Interviewer: How does an antibody cover a greasy strand surface while also satisfying the mixed charges beside it? That is the problem at this site on 40S ribosomal protein S25 from Lotharella.

The target sequence is: MVSKKSTRKITNLNTTFSKKISNLSPMIKNDILKEIKLKKVFTSLSISCLLNIKHSIILHIIEKLMFEKHLILIQYSTKEKFYILINPDII

The starting antibody Fv is: VH: QVQLQETGGGLVQPGGSMKISCVTSGFTFSRHAMSWVRQSPGKGLEWVAEILAPRAGSTTYYAPSVKGRFTVSRDDSQNMVYLQMNNLRAEDTGIYYCAQEDRYTGAFDYWGQGTTVTVSS VL: DIVLTQTPLTLPVSPGQRATISCRASQSVAIEFFNLLNWYQQKPGQPPKLLVHAATKLASGVPARFSGSGSGTDFTLTIHPVEPEDFATYYCQQDIRRPYTFGGGTKLEIK

Predicted complex (target, then binder):
């Protein structure tokens, strides 16, 4: 039962999720990056809803961009989390 | 409790080399970018170098005044940051701080006590 | 490079009064509504301590008598009321783009 793929938590699937992200269509990746560049300031849900892409995929790309210091996070409240693109020329 | 401690400063002649170190504890070092910032009476606070987390390939960035002469590096197994300084000049004299960058905002959240580097004949 | 100019260089005040410190940037440090301007406090023999990030957000543990304001190129740190432990040098700093740069400092002195 623990090996059921559909019920595993995201942390337990980190390696599998990373492999899925690396196999993501370049077109889909480019659409996400293009929208991030256009908005400059956004929420993860706003990108997910606009592009009709699974929210977990948006969050994974955002996390990578934050480690690369292309994005920062500023939080006004528990519901107002804004990602800010600080180096648009690099992505 | 976050702690940062710089070591390795001292007196060096112009054109010489020196390596300074920063040992860290109390936070998940491998998830943070780190910076070196120096302070002198003539120039005040000056950002020197930055090294990103291993997830970002430990990418390095340098202030124009030190690029080509200084190399920042990290050892995530020992929670350490290093600064190799070559071809030192009198204007490199100052107190060198290591600073932890906040994982989300990037602000210089925690600083060490500093180590003094003096470049003089 | 973005140059940050602080005024005044020295600010004499008495405890209980209001201190107002200015930082002016040579280029905008704003992205949309967010201003990437930080404030640090430094006492003699100590490293800088983060007080404010993103122009207005107090760092953890910083007393409410500190406040940051401003946008674009003009920023202010206000201390009211000034307490004896607040006599120190204050620096603004931008992190919108590398190289990250600091203001020249404002020394808050007892009057």
């Amino acid at each position: 039962m623990v090996s059921k793929k559909s019920t595993r938590k995201i942390t337990n699937l980190n390696t599998t999720f990373s492999k899925k992200i690396s196999n993501l269509s370049p077109m889909i990746k480019n659409d996400i990056l293009k929208e991030i560049k256009l908005k400059k300031v956004f929420t993860s849900l706003s990108i997910s809803c606009l592009l009709n892409i699974k929210h977990s995929i948006i969050l994974h790309i955002i996390e990578k961009l934050m480690f690369e210091k292309h994005l920062i996070l500023i939080q006004y409240s528990t519901k107002e989390k804004f990602y800010i693109l600080i180096n648009p020329d690099i992505i | 409790q976050v702690q940062l401690q710089e070591t390795g400063g001292g007196l060096v002649q112009p054109g010489g080399s020196m390596k300074i170190s920063c040992v860290t504890s109390g936070f998940t070092f491998s998830r943070h970018a780190m910076s070196w910032v120096r302070q002198s009476p003539g120039k005040g606070l000056e950002w020197v170098a930055e090294i990103l987390a291993p997830r970002a390939g430990s990418t390095t960035y340098y202030a124009p005044s030190v690029k080509g002469r200084f190399t920042v590096s990290r050892d995530d197994s020992q929670n350490m940051v290093y600064l190799q300084m070559n071809n030192l000049r009198a204007e490199d004299t100052g107190i060198y701080y290591c600073a932890q960058e906040d994982r989300y905002t990037g602000a210089f959240d925690y600083w060490g006590q500093g180590t003094t580097v003096t470049v003089s004949s | 490079d973005i140059v940050l100019t602080q005024t005044p260089l020295t600010l004499p005040v008495s405890p209980g009064q209001r201190a107002t410190i200015s930082c002016r940037a040579s280029q905008s440090v704003a992205i949309e509504f967010f201003n990437l301007l930080n404030w640090y406090q430094q006492k003699p023999g100590q490293p800088p301590k983060l007080l404010v990030h993103a122009a207005t957000k107090l760092a953890s543990g910083v007393p409410a008598r500190f406040s940051g304001s401003g946008s674009g190129t003009d920023f202010t740190l206000t201390i009211h009321p000034v307490e004896p432990e607040d006599f120190a040098t204050y620096y603004c700093q931008q992190d919108i783009r590398r190289p990250y740069t600091f203001g020249g400092g404002t020394k808050l002195e007892i009057k």

Designer: It has to match both shape and charge. The structures and binding effects, however plausible, are only predictions, not measurements. Numbering is sequential along each chain, and each mutant is built on and compared with the incumbent, the best design so far.

Interviewer: Take heavy-chain Y104T with light-chain F34W. The tyrosine touches target M66 and L73, with a backbone hydrogen bond to L73. The phenylalanine sits among target V41, I74, Y76, F82 and I84.

Designer: Predicted affinity is far lower, and no reliable pose emerges. Threonine may cover too little, or tryptophan may crowd its patch.

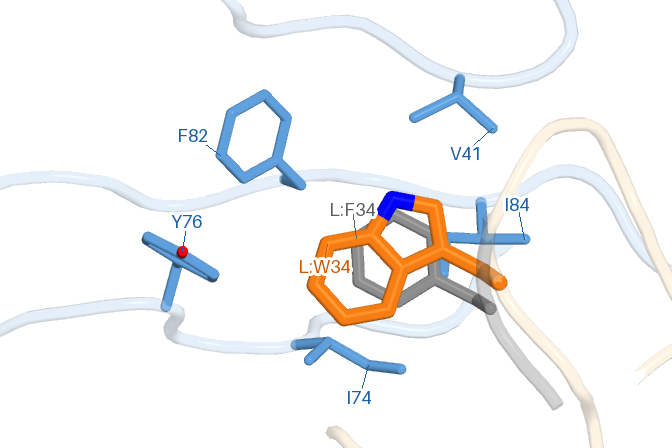
Light-chain F34W near target V41, I74, Y76, F82 and I84, with the old side chain gray, the new orange and target residues blue. Here and below, any dashes link polar atoms that lie close in one sampled model; the discussion ignores those that don't recur across predictions.

Interviewer: What about light-chain L36F/I96L? L36 rests on target I72, while I96 grazes target I86.

Designer: This mutant ranks far lower and cannot be placed with confidence. A rigid ring may not fit where leucine does, though either mutation could be responsible.

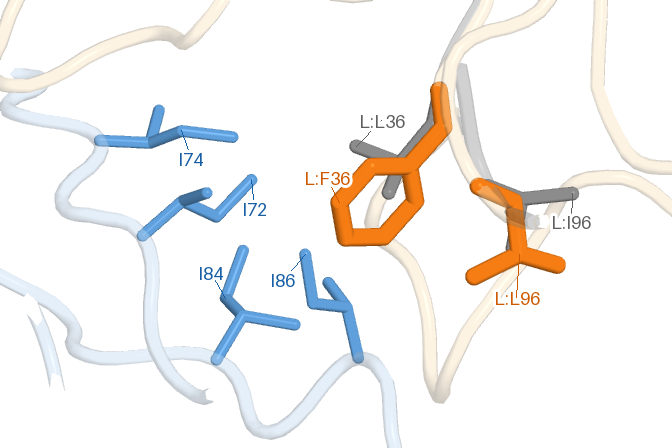
Light-chain L36F/I96L, laid onto the incumbent's pose, near target I72, I74, I84 and I86.

Interviewer: And heavy-chain L52T/R55W, in CDR-H2? L52 lies against target E68 and K69; R55 forms a salt bridge with target E63 and touches F67.

Designer: Computed binding goes down sharply, leaving the pose uncertain. Tryptophan cannot form that salt bridge, and threonine offers less nonpolar surface, so both may cost something.

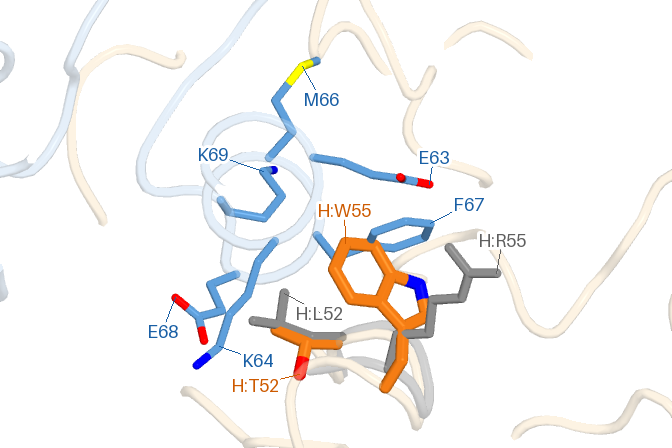
Heavy-chain L52T/R55W, laid onto the incumbent's pose, near target E63, F67, E68 and K69.

Interviewer: Light-chain F34D/Y100W changes the ring on the hydrophobic patch and a tyrosine that brushes target K69. What happens?

Designer: It is predicted to bind much more weakly. There is no dependable structure, but burying aspartate among nonpolar side chains is probably expensive.

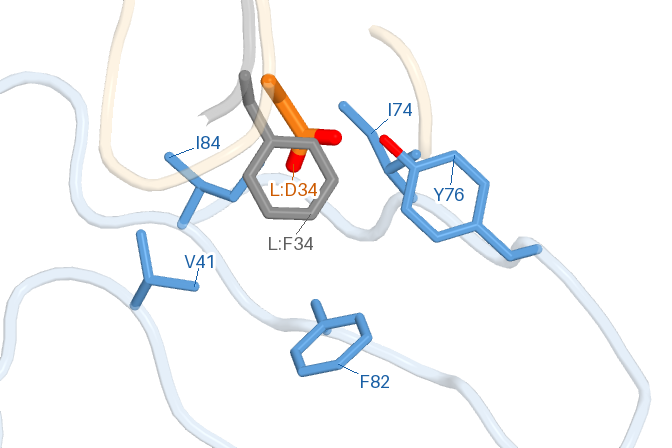
Light-chain F34D, laid onto the incumbent's pose, near target V41, I74, Y76, F82 and I84.

Interviewer: Suppose those same positions become light-chain F34W/Y100F?

Designer: That ranks far lower too, again without a trustworthy pose. Both mutants containing F34W fare badly, suggesting that aromaticity alone is insufficient, although neither isolates it.

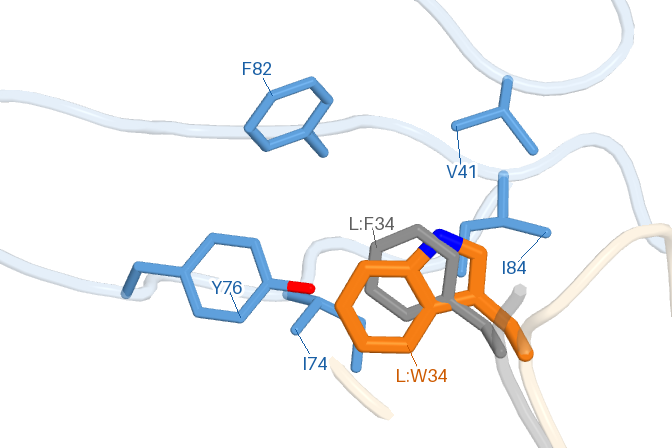
Light-chain F34W near target V41, I74, Y76, F82 and I84.

Interviewer: How about heavy-chain L52N, beside target E68 and K69, with light-chain F34G on the hydrophobic patch?

Designer: Predicted affinity is much lower, and the placement is unresolved. Glycine removes the ring entirely and may loosen CDR-L1, while asparagine may pack less well than leucine.

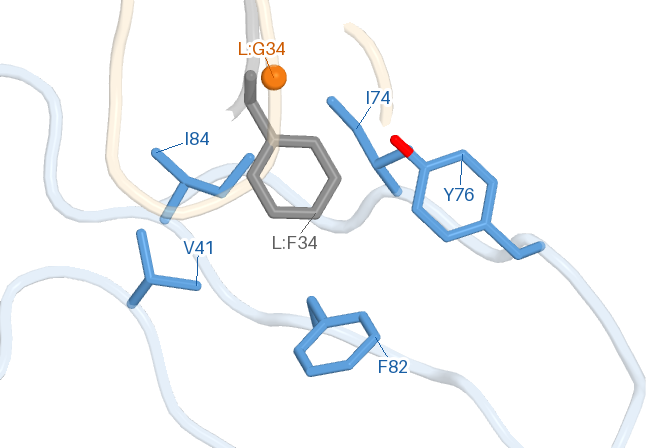
Light-chain F34G, laid onto the incumbent's pose, near target V41, I74, Y76, F82 and I84.

Interviewer: Consider light-chain I96L/R98S, in CDR-L3. I96 skims target I86, and R98 puts a positive charge near target K69.

Designer: Computed binding goes down steeply, with no convincing pose. Removing a repulsion ought to help, so the contacts don't explain this.

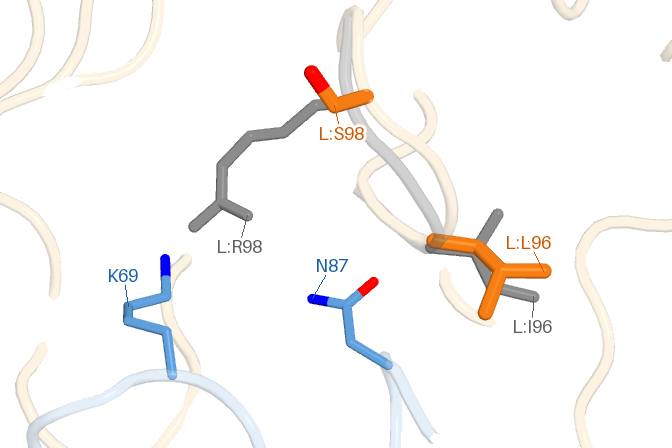
Light-chain I96L/R98S, laid onto the incumbent's pose, near target K69 and N87.

Interviewer: And heavy-chain L52Y/G106D? L52 contacts target E68 and K69, and G106 just reaches that lysine.

Designer: It ranks far lower, and its contacts are uncertain. Aspartate might pair with the lysine, but both replacements add bulk where room may be scarce. The starting design remains the incumbent.

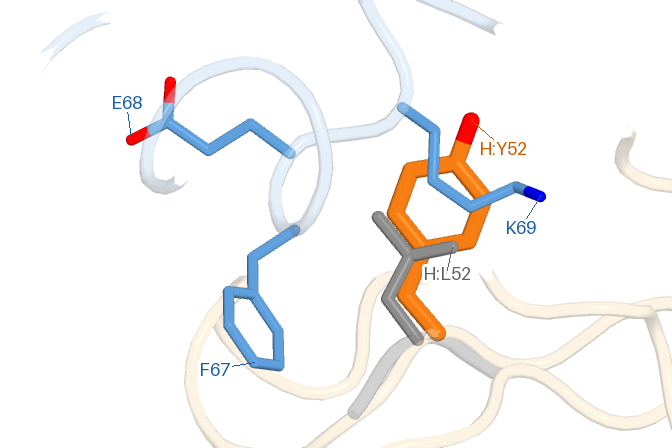
Heavy-chain L52Y near target F67, E68 and K69.

Interviewer: What of light-chain I31V/R97S? I31 leans on target I84 and I86; R97 has no consistent partner.

Designer: This mutant is predicted to bind more tightly and becomes the incumbent. The valine touches target K40 and I84, and the serine grazes target N87. Smaller side chains may let the loops settle better, but the credit cannot be divided.

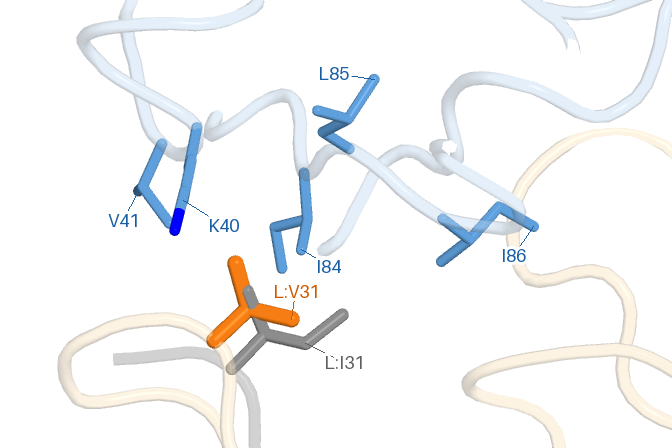
Light-chain I31V near target K40, V41, I84 and I86.

Interviewer: On that background, heavy-chain E50D/R55E? E50 forms a salt bridge with target K69, and R55 with target E63.

Designer: Predicted affinity is far lower. Both bridges disappear, although the new glutamate still touches target F67 and heavy-chain R103 gains contact there. Aspartate is probably too short, and glutamate may repel target E63.

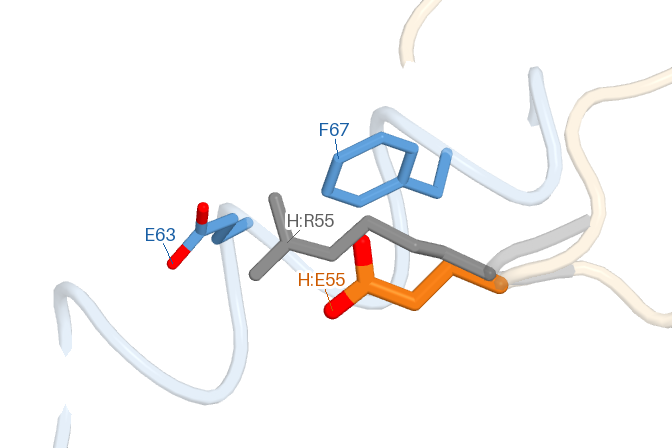
Heavy-chain R55E near target E63 and F67.

Interviewer: Take heavy-chain Y104M with the light-chain reversion S97R. The tyrosine covers target M66 and L73, and the serine brushes target N87.

Designer: It ranks about level, so the incumbent stays. Methionine keeps the packing and backbone hydrogen bond with target L73 but loses M66. The arginine grazes target N87, to which light-chain Y100 gains a hydrogen bond. The ring seems dispensable, unless opposing effects cancel.

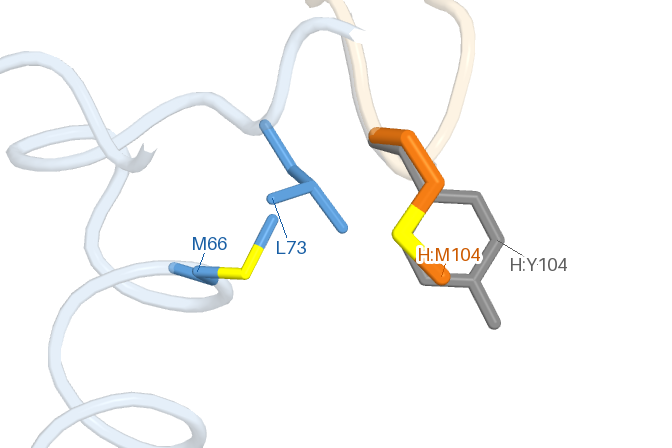
Heavy-chain Y104M near target M66 and L73.

Interviewer: How does heavy-chain R55K with light-chain D95F fare? The arginine engages target E63 and F67; the aspartate hardly reaches target I86.

Designer: Computed binding goes up, making this the incumbent. Lysine preserves the salt bridge and packing, while phenylalanine settles against target I72. Light-chain L36 also gains target I84, and light-chain Y100 hydrogen-bonds to target N87. Added hydrophobic coverage with the positive charge retained is a plausible reason, though neither mutation is isolated.

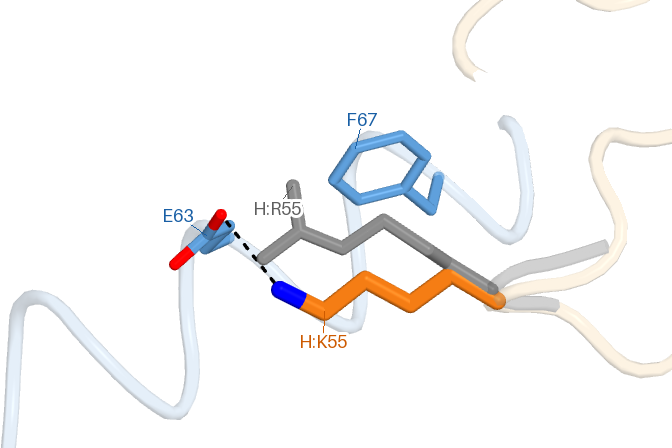
Heavy-chain R55K near target E63 and F67.

Interviewer: And heavy-chain R31I with light-chain V31L? This arginine also pairs with target E63 and touches F67. The valine now contacts target K40, V41 and I84.

Designer: It is predicted to bind more weakly. Isoleucine keeps target F67 but forfeits the salt bridge; leucine keeps target K40 and I84 but loses V41. Either loss could matter.

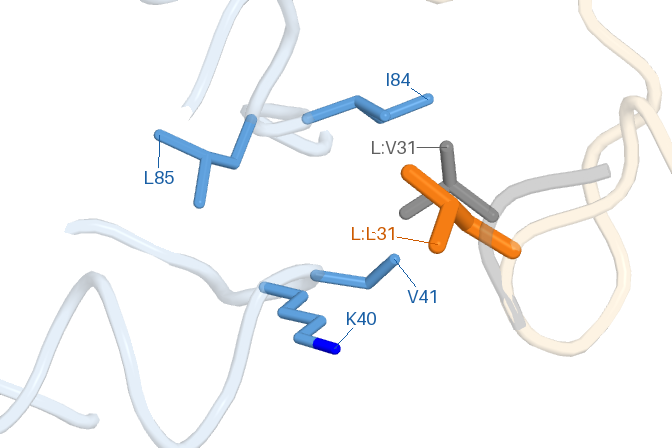
Light-chain V31L near target K40, V41 and I84.

Interviewer: What about heavy-chain K55M with light-chain S97N? The lysine meets target E63 and F67, and the serine skims target N87.

Designer: Predicted affinity is lower. Methionine still lies against target F67, and asparagine only brushes target N87 and P88. The missing salt bridge is the likeliest cause.

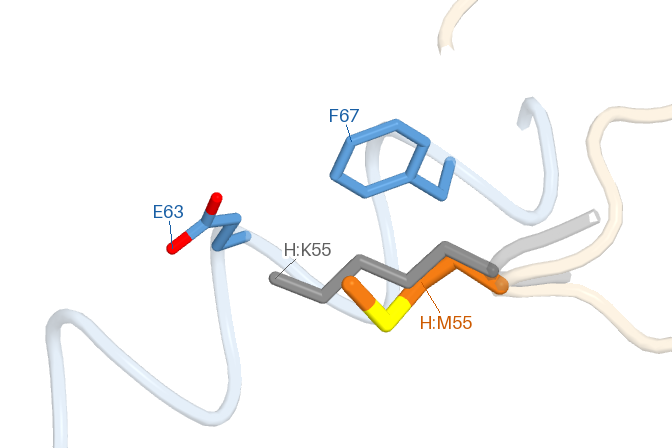
Heavy-chain K55M near target E63 and F67.

Interviewer: And heavy-chain Y104F/T105S, in CDR-H3? Y104 sits on target M66 and L73, while T105 lightly touches target I72 and L73.

Designer: Computed binding is essentially unchanged, and the incumbent stays. Both positions keep their contacts, including the backbone hydrogen bond, and light-chain F95 gains target I86. The tyrosine hydroxyl and threonine methyl appear to contribute little.

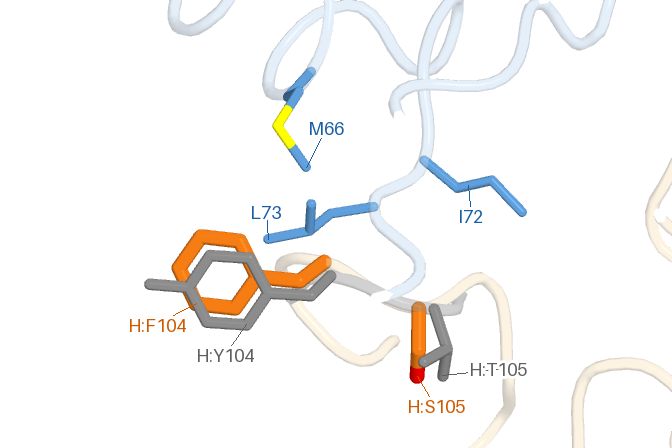
Heavy-chain Y104F/T105S near target M66, I72 and L73.

Interviewer: Which design comes out best overall?

Designer: The one carrying heavy-chain R55K and light-chain I31V/D95F/R97S. It ranks far higher than the start, with moderate confidence in its predicted interface.

Its sequence is: VH: QVQLQETGGGLVQPGGSMKISCVTSGFTFSRHAMSWVRQSPGKGLEWVAEILAPKAGSTTYYAPSVKGRFTVSRDDSQNMVYLQMNNLRAEDTGIYYCAQEDRYTGAFDYWGQGTTVTVSS VL: DIVLTQTPLTLPVSPGQRATISCRASQSVAVEFFNLLNWYQQKPGQPPKLLVHAATKLASGVPARFSGSGSGTDFTLTIHPVEPEDFATYYCQQFISRPYTFGGGTKLEIK

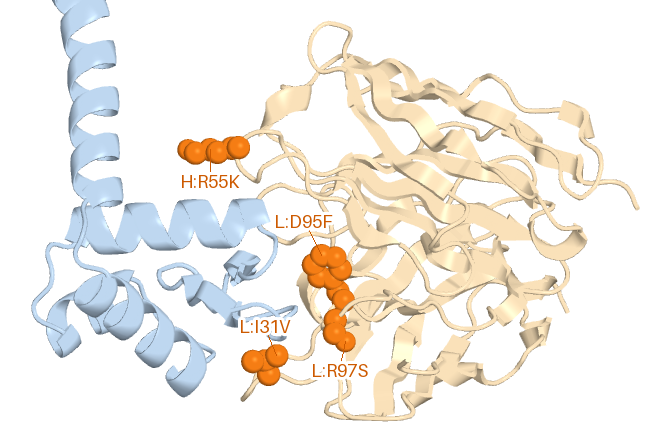
The whole final complex, with the target pale blue, the binder pale orange and side chains that differ from the start as orange spheres.

Interviewer: So what does this target want from a binder?

Designer: The mutations come in pairs, so preferences at single positions are inferences. Over the target's strands, the predictions favor closely fitted hydrophobic side chains: light-chain F34 on the patch around target I74 and F82, light-chain L36 and F95 against target I72, and a compact light-chain V31 beside target I84.

Along the helix, they favor positive side chains at heavy-chain 31 and 55, long enough to lie across target F67 and pair with E63. Heavy-chain L52 and E101 supply packing and a countercharge at target K69. Heavy-chain 104 holds target L73 through its backbone and appears to accept tyrosine, phenylalanine or methionine.

The predictions argue against neutralizing or reversing the charges facing target E63, replacing heavy-chain L52, or making light-chain F34 larger, charged or tiny. Light-chain I96L also deserves caution: both mutants carrying it rank far lower, so sparse contact does not guarantee that a position is free to change.